# Side-chain swaps in a nanobody against a Kribbella phosphatase

The target, a tyrosine phosphatase family protein from Kribbella (possibly one domain of it): MDWEGARQLGGQVYRSGPPSDAVREQLIAAGVTGVEVPDEGPDGPAYYGEALRRSPGPITSVFARIADAEAGDVLVFGDRTSMIAAMLQTLAGTPVADILDDYELELRAADETAPEPLNEGALNLYCADACLAMVAFLGSTDVAGYLTASGLTFEQLDRLREKLTG

The starting nanobody (VHH): QVQLQESGGGLVQPGGSLRLSCAASGLDIKNYIMSWYRQAPGKERELVATTLPTFGRTQYADSVKGRFTISRDNAKNTVSLQMNSLKPEDTAVYYCNLIHREGPRATEYWGQGTQVTVSS

The predicted pose of the binder on its target:
Amino acid sequence: MDWEGARQLGGQVYRSGPPSDAVREQLIAAGVTGVEVPDEGPDGPAYYGEALRRSPGPITSVFARIADAEAGDVLVFGDRTSMIAAMLQTLAGTPVADILDDYELELRAADETAPEPLNEGALNLYCADACLAMVAFLGSTDVAGYLTASGLTFEQLDRLREKLTG
Amino acid sequence: QVQLQESGGGLVQPGGSLRLSCAASGLDIKNYIMSWYRQAPGKERELVATTLPTFGRTQYADSVKGRFTISRDNAKNTVSLQMNSLKPEDTAVYYCNLIHREGPRATEYWGQGTQVTVSS
């Protein structure tokens, strides 16, 4: 997969913001399975733990849909995909430092296109605090354990890991 | 509508103390970065102190370390700056700043400022 706006999370799995209807049709024609993340709840990592506790079914359903996707690439998309992306990268075995680098790129890219971007000092503080909150989330979260406790089967987890590494 | 309102500025002698307060309305400050900036006449606005929500961390400009203390009161939705051992160089308009988050995008809000004057 190489359309603009998509970034690889691991193996066959990619992430993006919401694609246009035209782009969605192109992806379907290319055999790419789209998985929409409709509502992440809180805006940043300080809220991710609460989101997992409050909405285990909807969150786990996203992972089940990725696991159950047919052969081909999978695009995980939406306005607030960062929590799901970080959890997928954890399952893929991505080192925490690389997860944080990807997250920081996302934050800086969003600021670059903002109507009123932050000055450099403020942006650096914002990114550092957000990344520290992400580290705290990742360090306190057993992603595979959470998903299986919330209804993801071990077979689905195996398929998901194969998509993220193959 | 997010609004920040500073208070507590005034005239004080060198060596004196002041406590600035910033009241936020329109959002809960709990998970956002709050900072104090200052701008002296003819100078650029500079960062003075920051309270970061993650683990309650704080940062200070070197020129105020040991003299100024930033604190946040999430229940009152306020941030404060305790300024001790004030010097004439601390004379400036002090501004409260909040960095809000909407998805991955950050948005800044500023107060109107409060004047601090340190003079004999």
């Amino acid at each position: 997969m190489d359309w603009e706006g998509a970034r690889q999370l691991g193996g066959q799995v990619y992430r993006s913001g919401p694609p246009s209807d035209a782009v969605r049709e192109q992806l379907i024609a290319a055999g790419v399975t789209g998985v929409e993340v409709p509502d992440e709840g809180p805006d940043g990592p300080a809220y991710y733990g609460e989101a997992l506790r409050r909405s285990p079914g909807p969150i786990t359903s996203v992972f089940a849909r990725i696991a159950d996707a047919e052969a081909g690439d999978v695009l995980v998309f939406g306005d607030r995909t960062s929590m799901i992306a970080a959890m997928l990268q954890t399952l893929a075995g991505t080192p925490v430092a690389d997860i944080l680098d990807d997250y920081e790129l996302e934050l800086r890219a969003a600021d670059e296109t903002a109507p009123e971007p932050l000055n450099e000092g403020a942006l650096n503080l914002y990114c550092a605090d957000a990344c520290l909150a992400m580290v705290a989330f990742l360090g306190s979260t057993d992603v595979a354990g959470y998903l299986t406790a919330s209804g993801l089967t071990f077979e689905q987890l195996d398929r998901l890991r194969e998509k993220l590494t193959g | 509508q997010v609004q920040l309102q500073e208070s507590g500025g005034g005239l004080v002698q060198p060596g004196g103390s002041l406590r600035l307060s910033c009241a936020a309305s329109g959002l809960d400050i709990k998970n956002y970065i709050m900072s104090w900036y200052r701008q002296a006449p003819g100078k650029e606005r500079e960062l003075v102190a920051t309270t970061l929500p993650t683990f309650g961390r704080t940062q200070y400009a070197d020129s105020v370390k040991g003299r100024f203390t930033i604190s946040r009161d999430n229940a009152k939705n306020t941030v404060s700056l305790q300024m001790n051992s004030l010097k004439p160089e601390d004379t400036a308009v002090y501004y409260c700043n909040l960095i809000h988050r909407e998805g991955p995008r950050a948005t800044e809000y500023w107060g109107q400022g409060t004047q601090v004057t340190v003079s004999s």

Much of the site lies on a target helix bearing L125, Y126, D129 and L132, which all three binder CDRs touch. CDR1 also meets target Y47, while CDR3 reaches target D43 and the stretch from Y103 to L118.

All structures and binding outcomes here are computed predictions, not assay measurements. Numbering is sequential along each chain, with no antibody scheme. Every swap is in the binder and is made on the running best, initially the starting nanobody.

## Mutant 1

Q: Should T54K+Q59I+P104H+E108I be avoided?

A: Yes, predicted binding drops sharply, and no reliable pose emerges. T54 had hydrogen-bonded to target D129 and P104 had rested on target E106 and A110, but without a pose no single swap can be blamed.

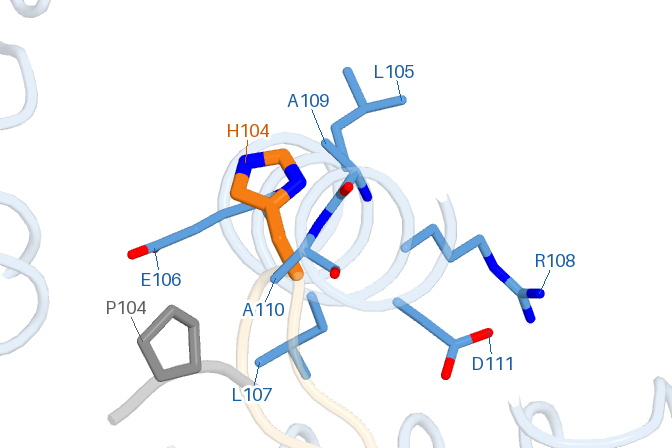
P104H overlaid on the earlier pose near target E106, L107 and A110, with the old side chain gray, the new one orange and target residues blue. Here and below, any dashes link polar atoms that lie close in one sampled model; some don't hold up in repeat predictions, and the text doesn't count them.

## Mutant 2

Q: What's the binding verdict on I33V+P104I?

A: Favorable: predicted binding is stronger, making this the running best. I104 keeps proline's contacts and adds target L107, a plausible hydrophobic gain. The shorter V33 keeps target D129 but loses L125 and Y126, while binder T50 picks up L125.

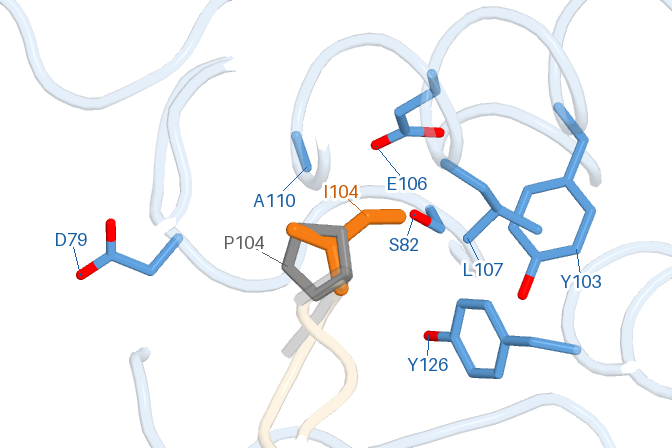
P104I beside target E106, L107, A110 and Y126.

## Mutant 3

Q: Rank Y32N+I104R+R105Y+E108Q against the running best: which binds more strongly?

A: The mutant is predicted to, and all its swaps carry forward. R104 trades isoleucine's contacts for a salt bridge to target D79. Y105 gives up arginine's hydrogen bonds to target T113 and lies against A114 and P115. Q108 still touches target L118, and position 32 contributes little contact either way. Shedding E108's charge may also suit this acidic target.

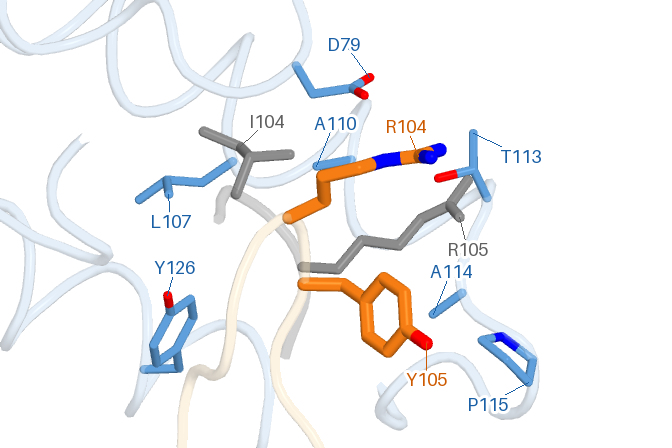
I104R and R105Y with target D79, T113, A114 and P115.

## Mutant 4

Q: Can E102H+R104H be regarded as beneficial?

A: No, it is computed to be inconsequential, so the running best stays. Neither residue at 102 holds a steady contact. H104 loses the salt bridge and only grazes target D79 and A110, which suggests that bridge is dispensable.

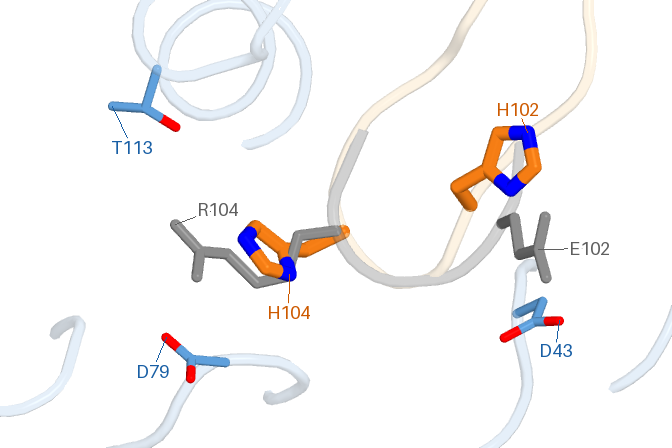
R104H and E102H with target D43, D79 and T113.

## Mutant 5

Q: Should P53K+A106T be avoided?

A: Yes, expected binding falls steeply, with no trustworthy pose. P53 had sat against target D129, and A106 against target Y126. Losing proline may loosen CDR2, or threonine may crowd the tyrosine.

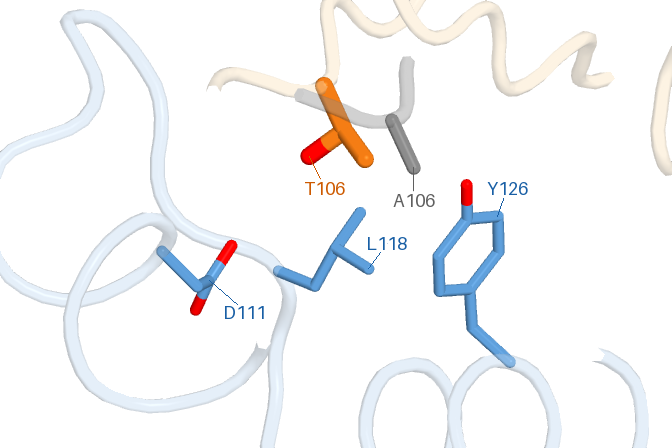
A106T with target D111, L118 and Y126.

## Mutant 6

Q: What's the binding verdict on T50S+P53L+Y105Q+Q108R?

A: Unfavorable: predicted binding is far weaker and the pose uncertain. The replaced residues had touched target L125, D129, A114/P115 and L118, respectively. Both P53 replacements leave the pose unresolved, hinting that proline matters, though neither comes alone.

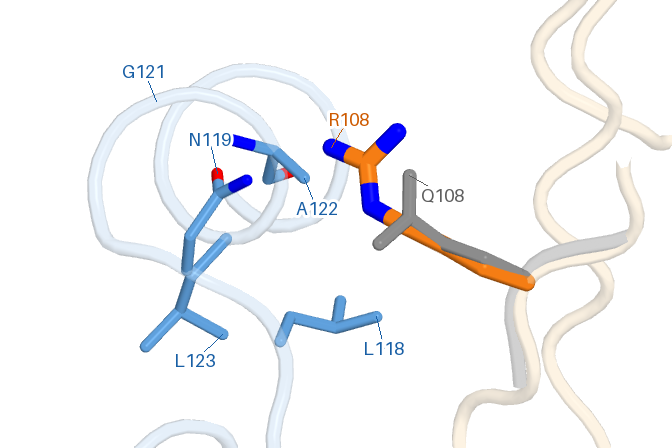
Q108R overlaid on the earlier pose near target L118, N119 and A122.

## Mutant 7

Q: Which binds more strongly, D28T+N31D+V33I+R57I or the running best?

A: The mutant appears stronger in the prediction and becomes the running best. Restored I33 reaches target L125 and Y126 as well as D129. I57 touches target L132 as arginine did, now matching one hydrophobic side chain with another. D31 retains the hydrogen bond to target Y47 with less packing, and position 28 stays off the interface. Credit cannot be divided among them.

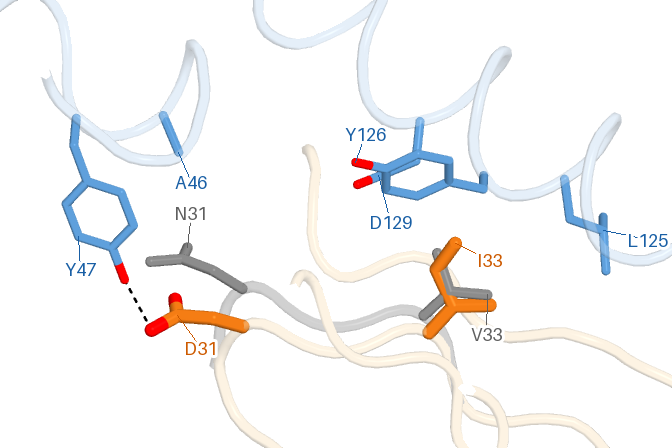
V33I and N31D with target Y47, L125, Y126 and D129.

## Mutant 8

Q: Can D31N+I57P be regarded as beneficial?

A: No, it is predicted to be highly detrimental. N31 keeps the bond to target Y47 and adds packing, but P57 loses target L132. Binder I33, L52 and F55 also shed contacts. Since earlier running bests carried N31, proline distorting CDR2 is the likelier cause.

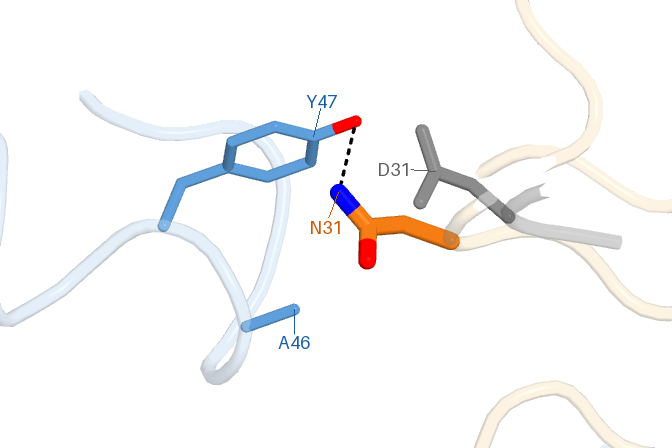
D31N beside target A46 and Y47.

## Mutant 9

Q: Should F55I+Q59G+I99V+A106V be avoided?

A: Yes, computed binding drops heavily. Position 55 moves from target A136 to L132, and G59 loses a faint touch on L125. V99 leaves target A122 and Y126 for L118, which V106 also reaches. Binder I33 loses target L125 and D129, suggesting a poorer seat on the helix.

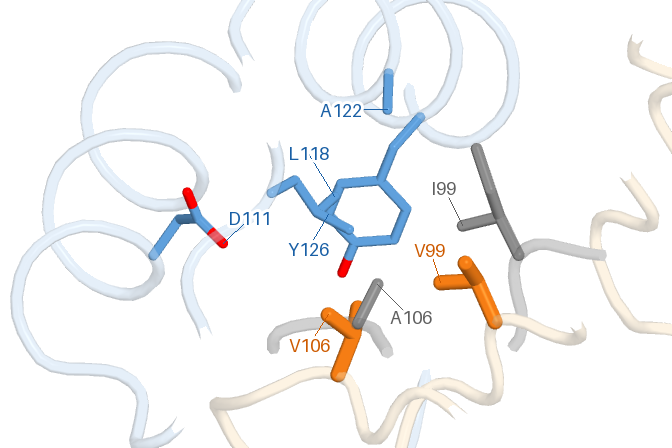
A106V and I99V with target L118, A122 and Y126.

## Mutant 10

Q: What's the binding verdict on D31W+I99A?

A: Unfavorable: binding is modelled as much weaker. W31 covers target A46 and Y47 but loses the hydrogen bond. A99 gives up target A122 and Y126 and only brushes L118. The pose shifts, perhaps because bulk is added at one spot and support removed at another.

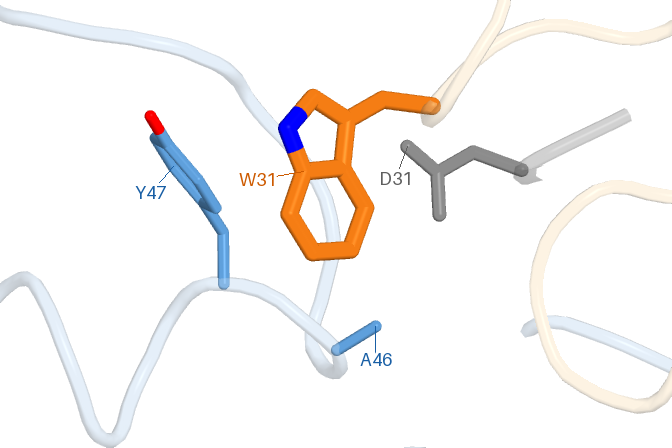
D31W beside target A46 and Y47.

## Mutant 11

Q: How does D31I+S35N+I99V+R104Y rank against the running best?

A: The running best is predicted to bind more strongly. I31 touches target Y47 without a hydrogen bond, N35 loses a marginal contact with L125, and V99 keeps Y126 but trades A122 for L118. In the running best, R104 now touches target D79 and forms its salt bridge with E106; Y104 reduces that bridge to a hydrogen bond. Weaker polar pairing may contribute.

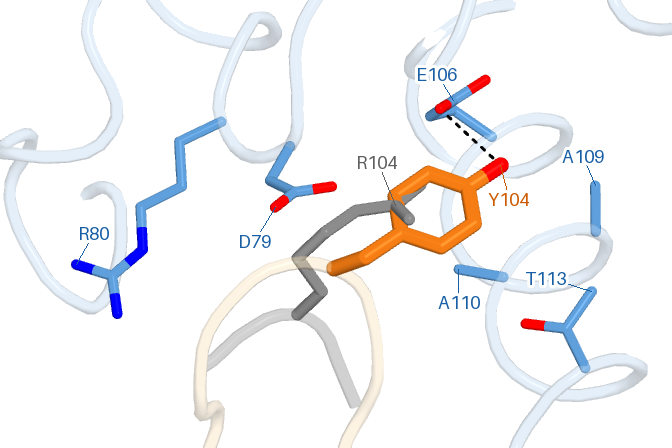
R104Y with target D79, E106 and A110.

## Mutant 12

Q: Can S35W+T54R+G103N+T107I be regarded as beneficial?

A: No, the prediction is strongly detrimental, despite new contacts. W35 meets target A122 and L125, R54 forms a salt bridge with D129, and N103 bonds to R80; I107 loses only a slight touch on L118. However, position 54's backbone no longer bonds to target D129, and binder T50, F55 and I57 lose contacts. The added bulk may displace CDR2.

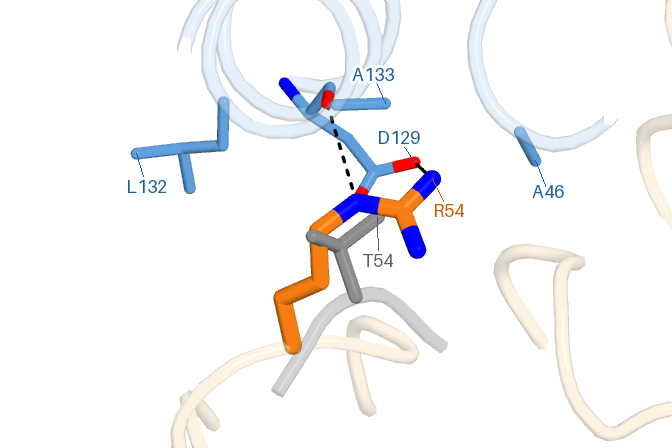
T54R with target D129, L132 and A133.

## Mutant 13

Q: Should T50Y+T54H be avoided?

A: Yes, predicted binding drops. Y50 touches target L125 as threonine did. H54 still bonds to target D129 and gains A46, but loses its backbone bond and its packing on L132 and A133. Binder I57 also leaves target L132, so compact threonine seems the better fit at 54.

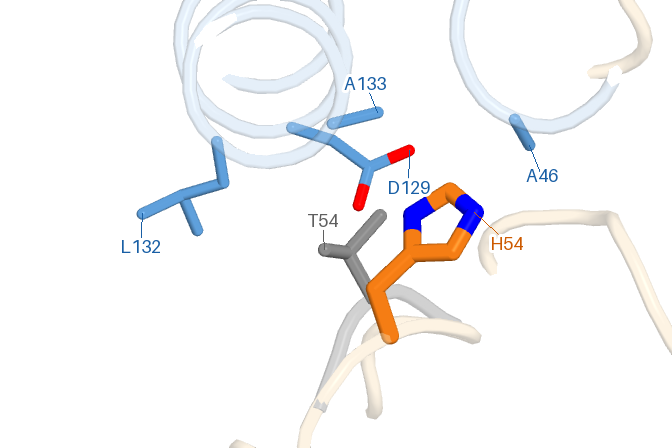
T54H with target A46, D129, L132 and A133.

## Mutant 14

Q: What's the binding verdict on R104Y+Y105N?

A: Unfavorable: weaker binding is expected. Y104 loses the salt bridge to target E106 but gains hydrogen bonds to T81, S82 and Y126. N105 merely skims the surface where tyrosine lay on target A114 and P115. That lost ring packing may outweigh the new bonds.

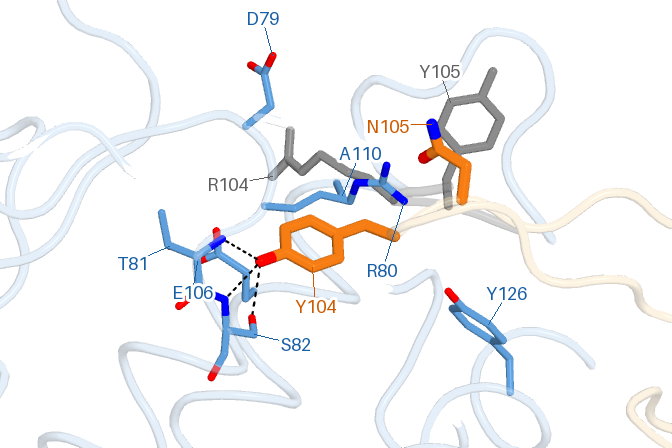
R104Y and Y105N with target T81, S82, E106 and Y126.

## Mutant 15

Q: Which binds more strongly, D31G+R101Q+R104L+Y105W or the running best?

A: The running best, by prediction. G31 loses target Y47. Q101 bonds to target Y103 and Y126 but drops arginine's bond to the D43 backbone. L104 exchanges its salt bridge for packing around target L107, while W105 preserves tyrosine's contacts. Removing both arginines may be costly on this acidic surface, and binder I33 also loses target L125 and Y126.

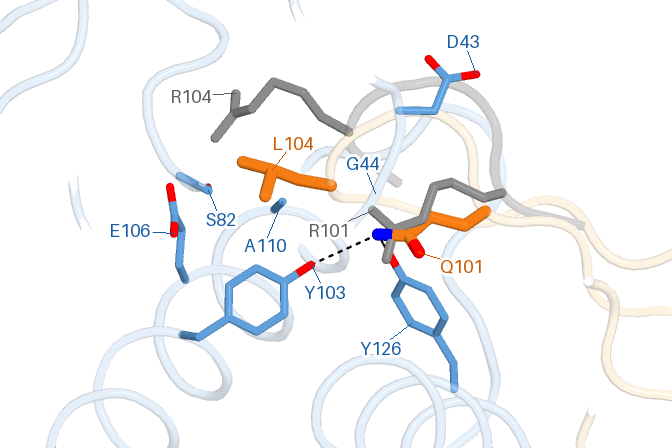
R101Q and R104L with target D43, Y103, E106 and Y126.

## Mutant 16

Q: Can D31G+T54I+G103L+R104Y be regarded as beneficial?

A: No, it is modelled as severely detrimental. I54 keeps threonine's packing but makes no hydrogen bonds to target D129. G31 loses target Y47, and Y104 bonds to D79 without the E106 salt bridge. L103's new contact with target R80 apparently cannot offset these polar losses.

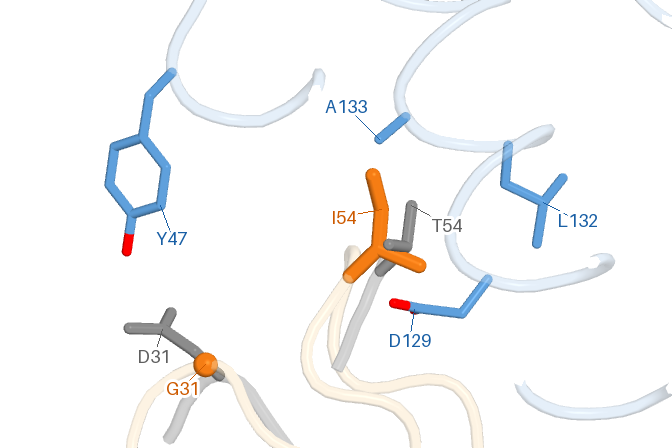
T54I and D31G with target Y47, D129, L132 and A133.

## What the target wants

The overall best is mutant 7: QVQLQESGGGLVQPGGSLRLSCAASGLTIKDNIMSWYRQAPGKERELVATTLPTFGITQYADSVKGRFTISRDNAKNTVSLQMNSLKPEDTAVYYCNLIHREGRYATQYWGQGTQVTVSS

It differs from the start by D28T+N31D+Y32N+R57I+P104R+R105Y+E108Q and is predicted to bind far more strongly, with a confidently modelled interface.

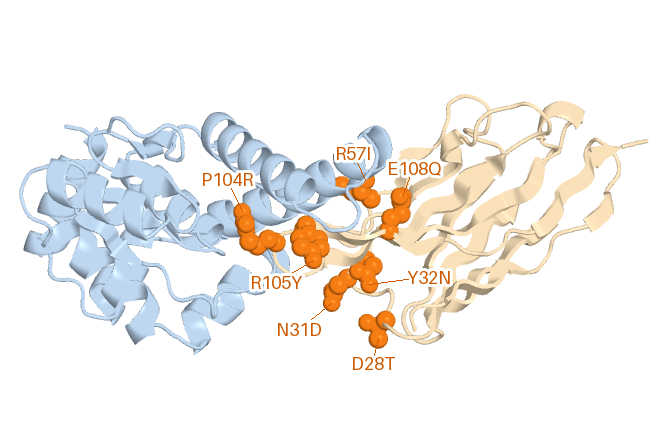
The final complex, with the target pale blue, the binder pale orange and side chains that differ from the start as orange spheres.

Swaps always came in groups, so preferences at single positions are inferences. Along the target's L125–A136 helix, the predictions favor a compact hydrogen-bonding T54 at D129, with P53 beside it. Hydrophobic binder residues surround this pair: I33 and I99 against target Y126, I57 against L132, and F55 against A136.

Elsewhere they favor a small hydrogen-bonding residue at binder 31 for target Y47, R101 for target D43 and Y126, an aromatic ring at 105 for target A114 and P115, and a small A106. Binder 104 is more tolerant: arginine suits target D79 and E106, but histidine fares similarly in the one background tested.

The predictions disfavor mutants that replace P53 or T54, put proline at 57, or shorten I99. Added contacts also count for little when CDR2 loses its hold on the target helix.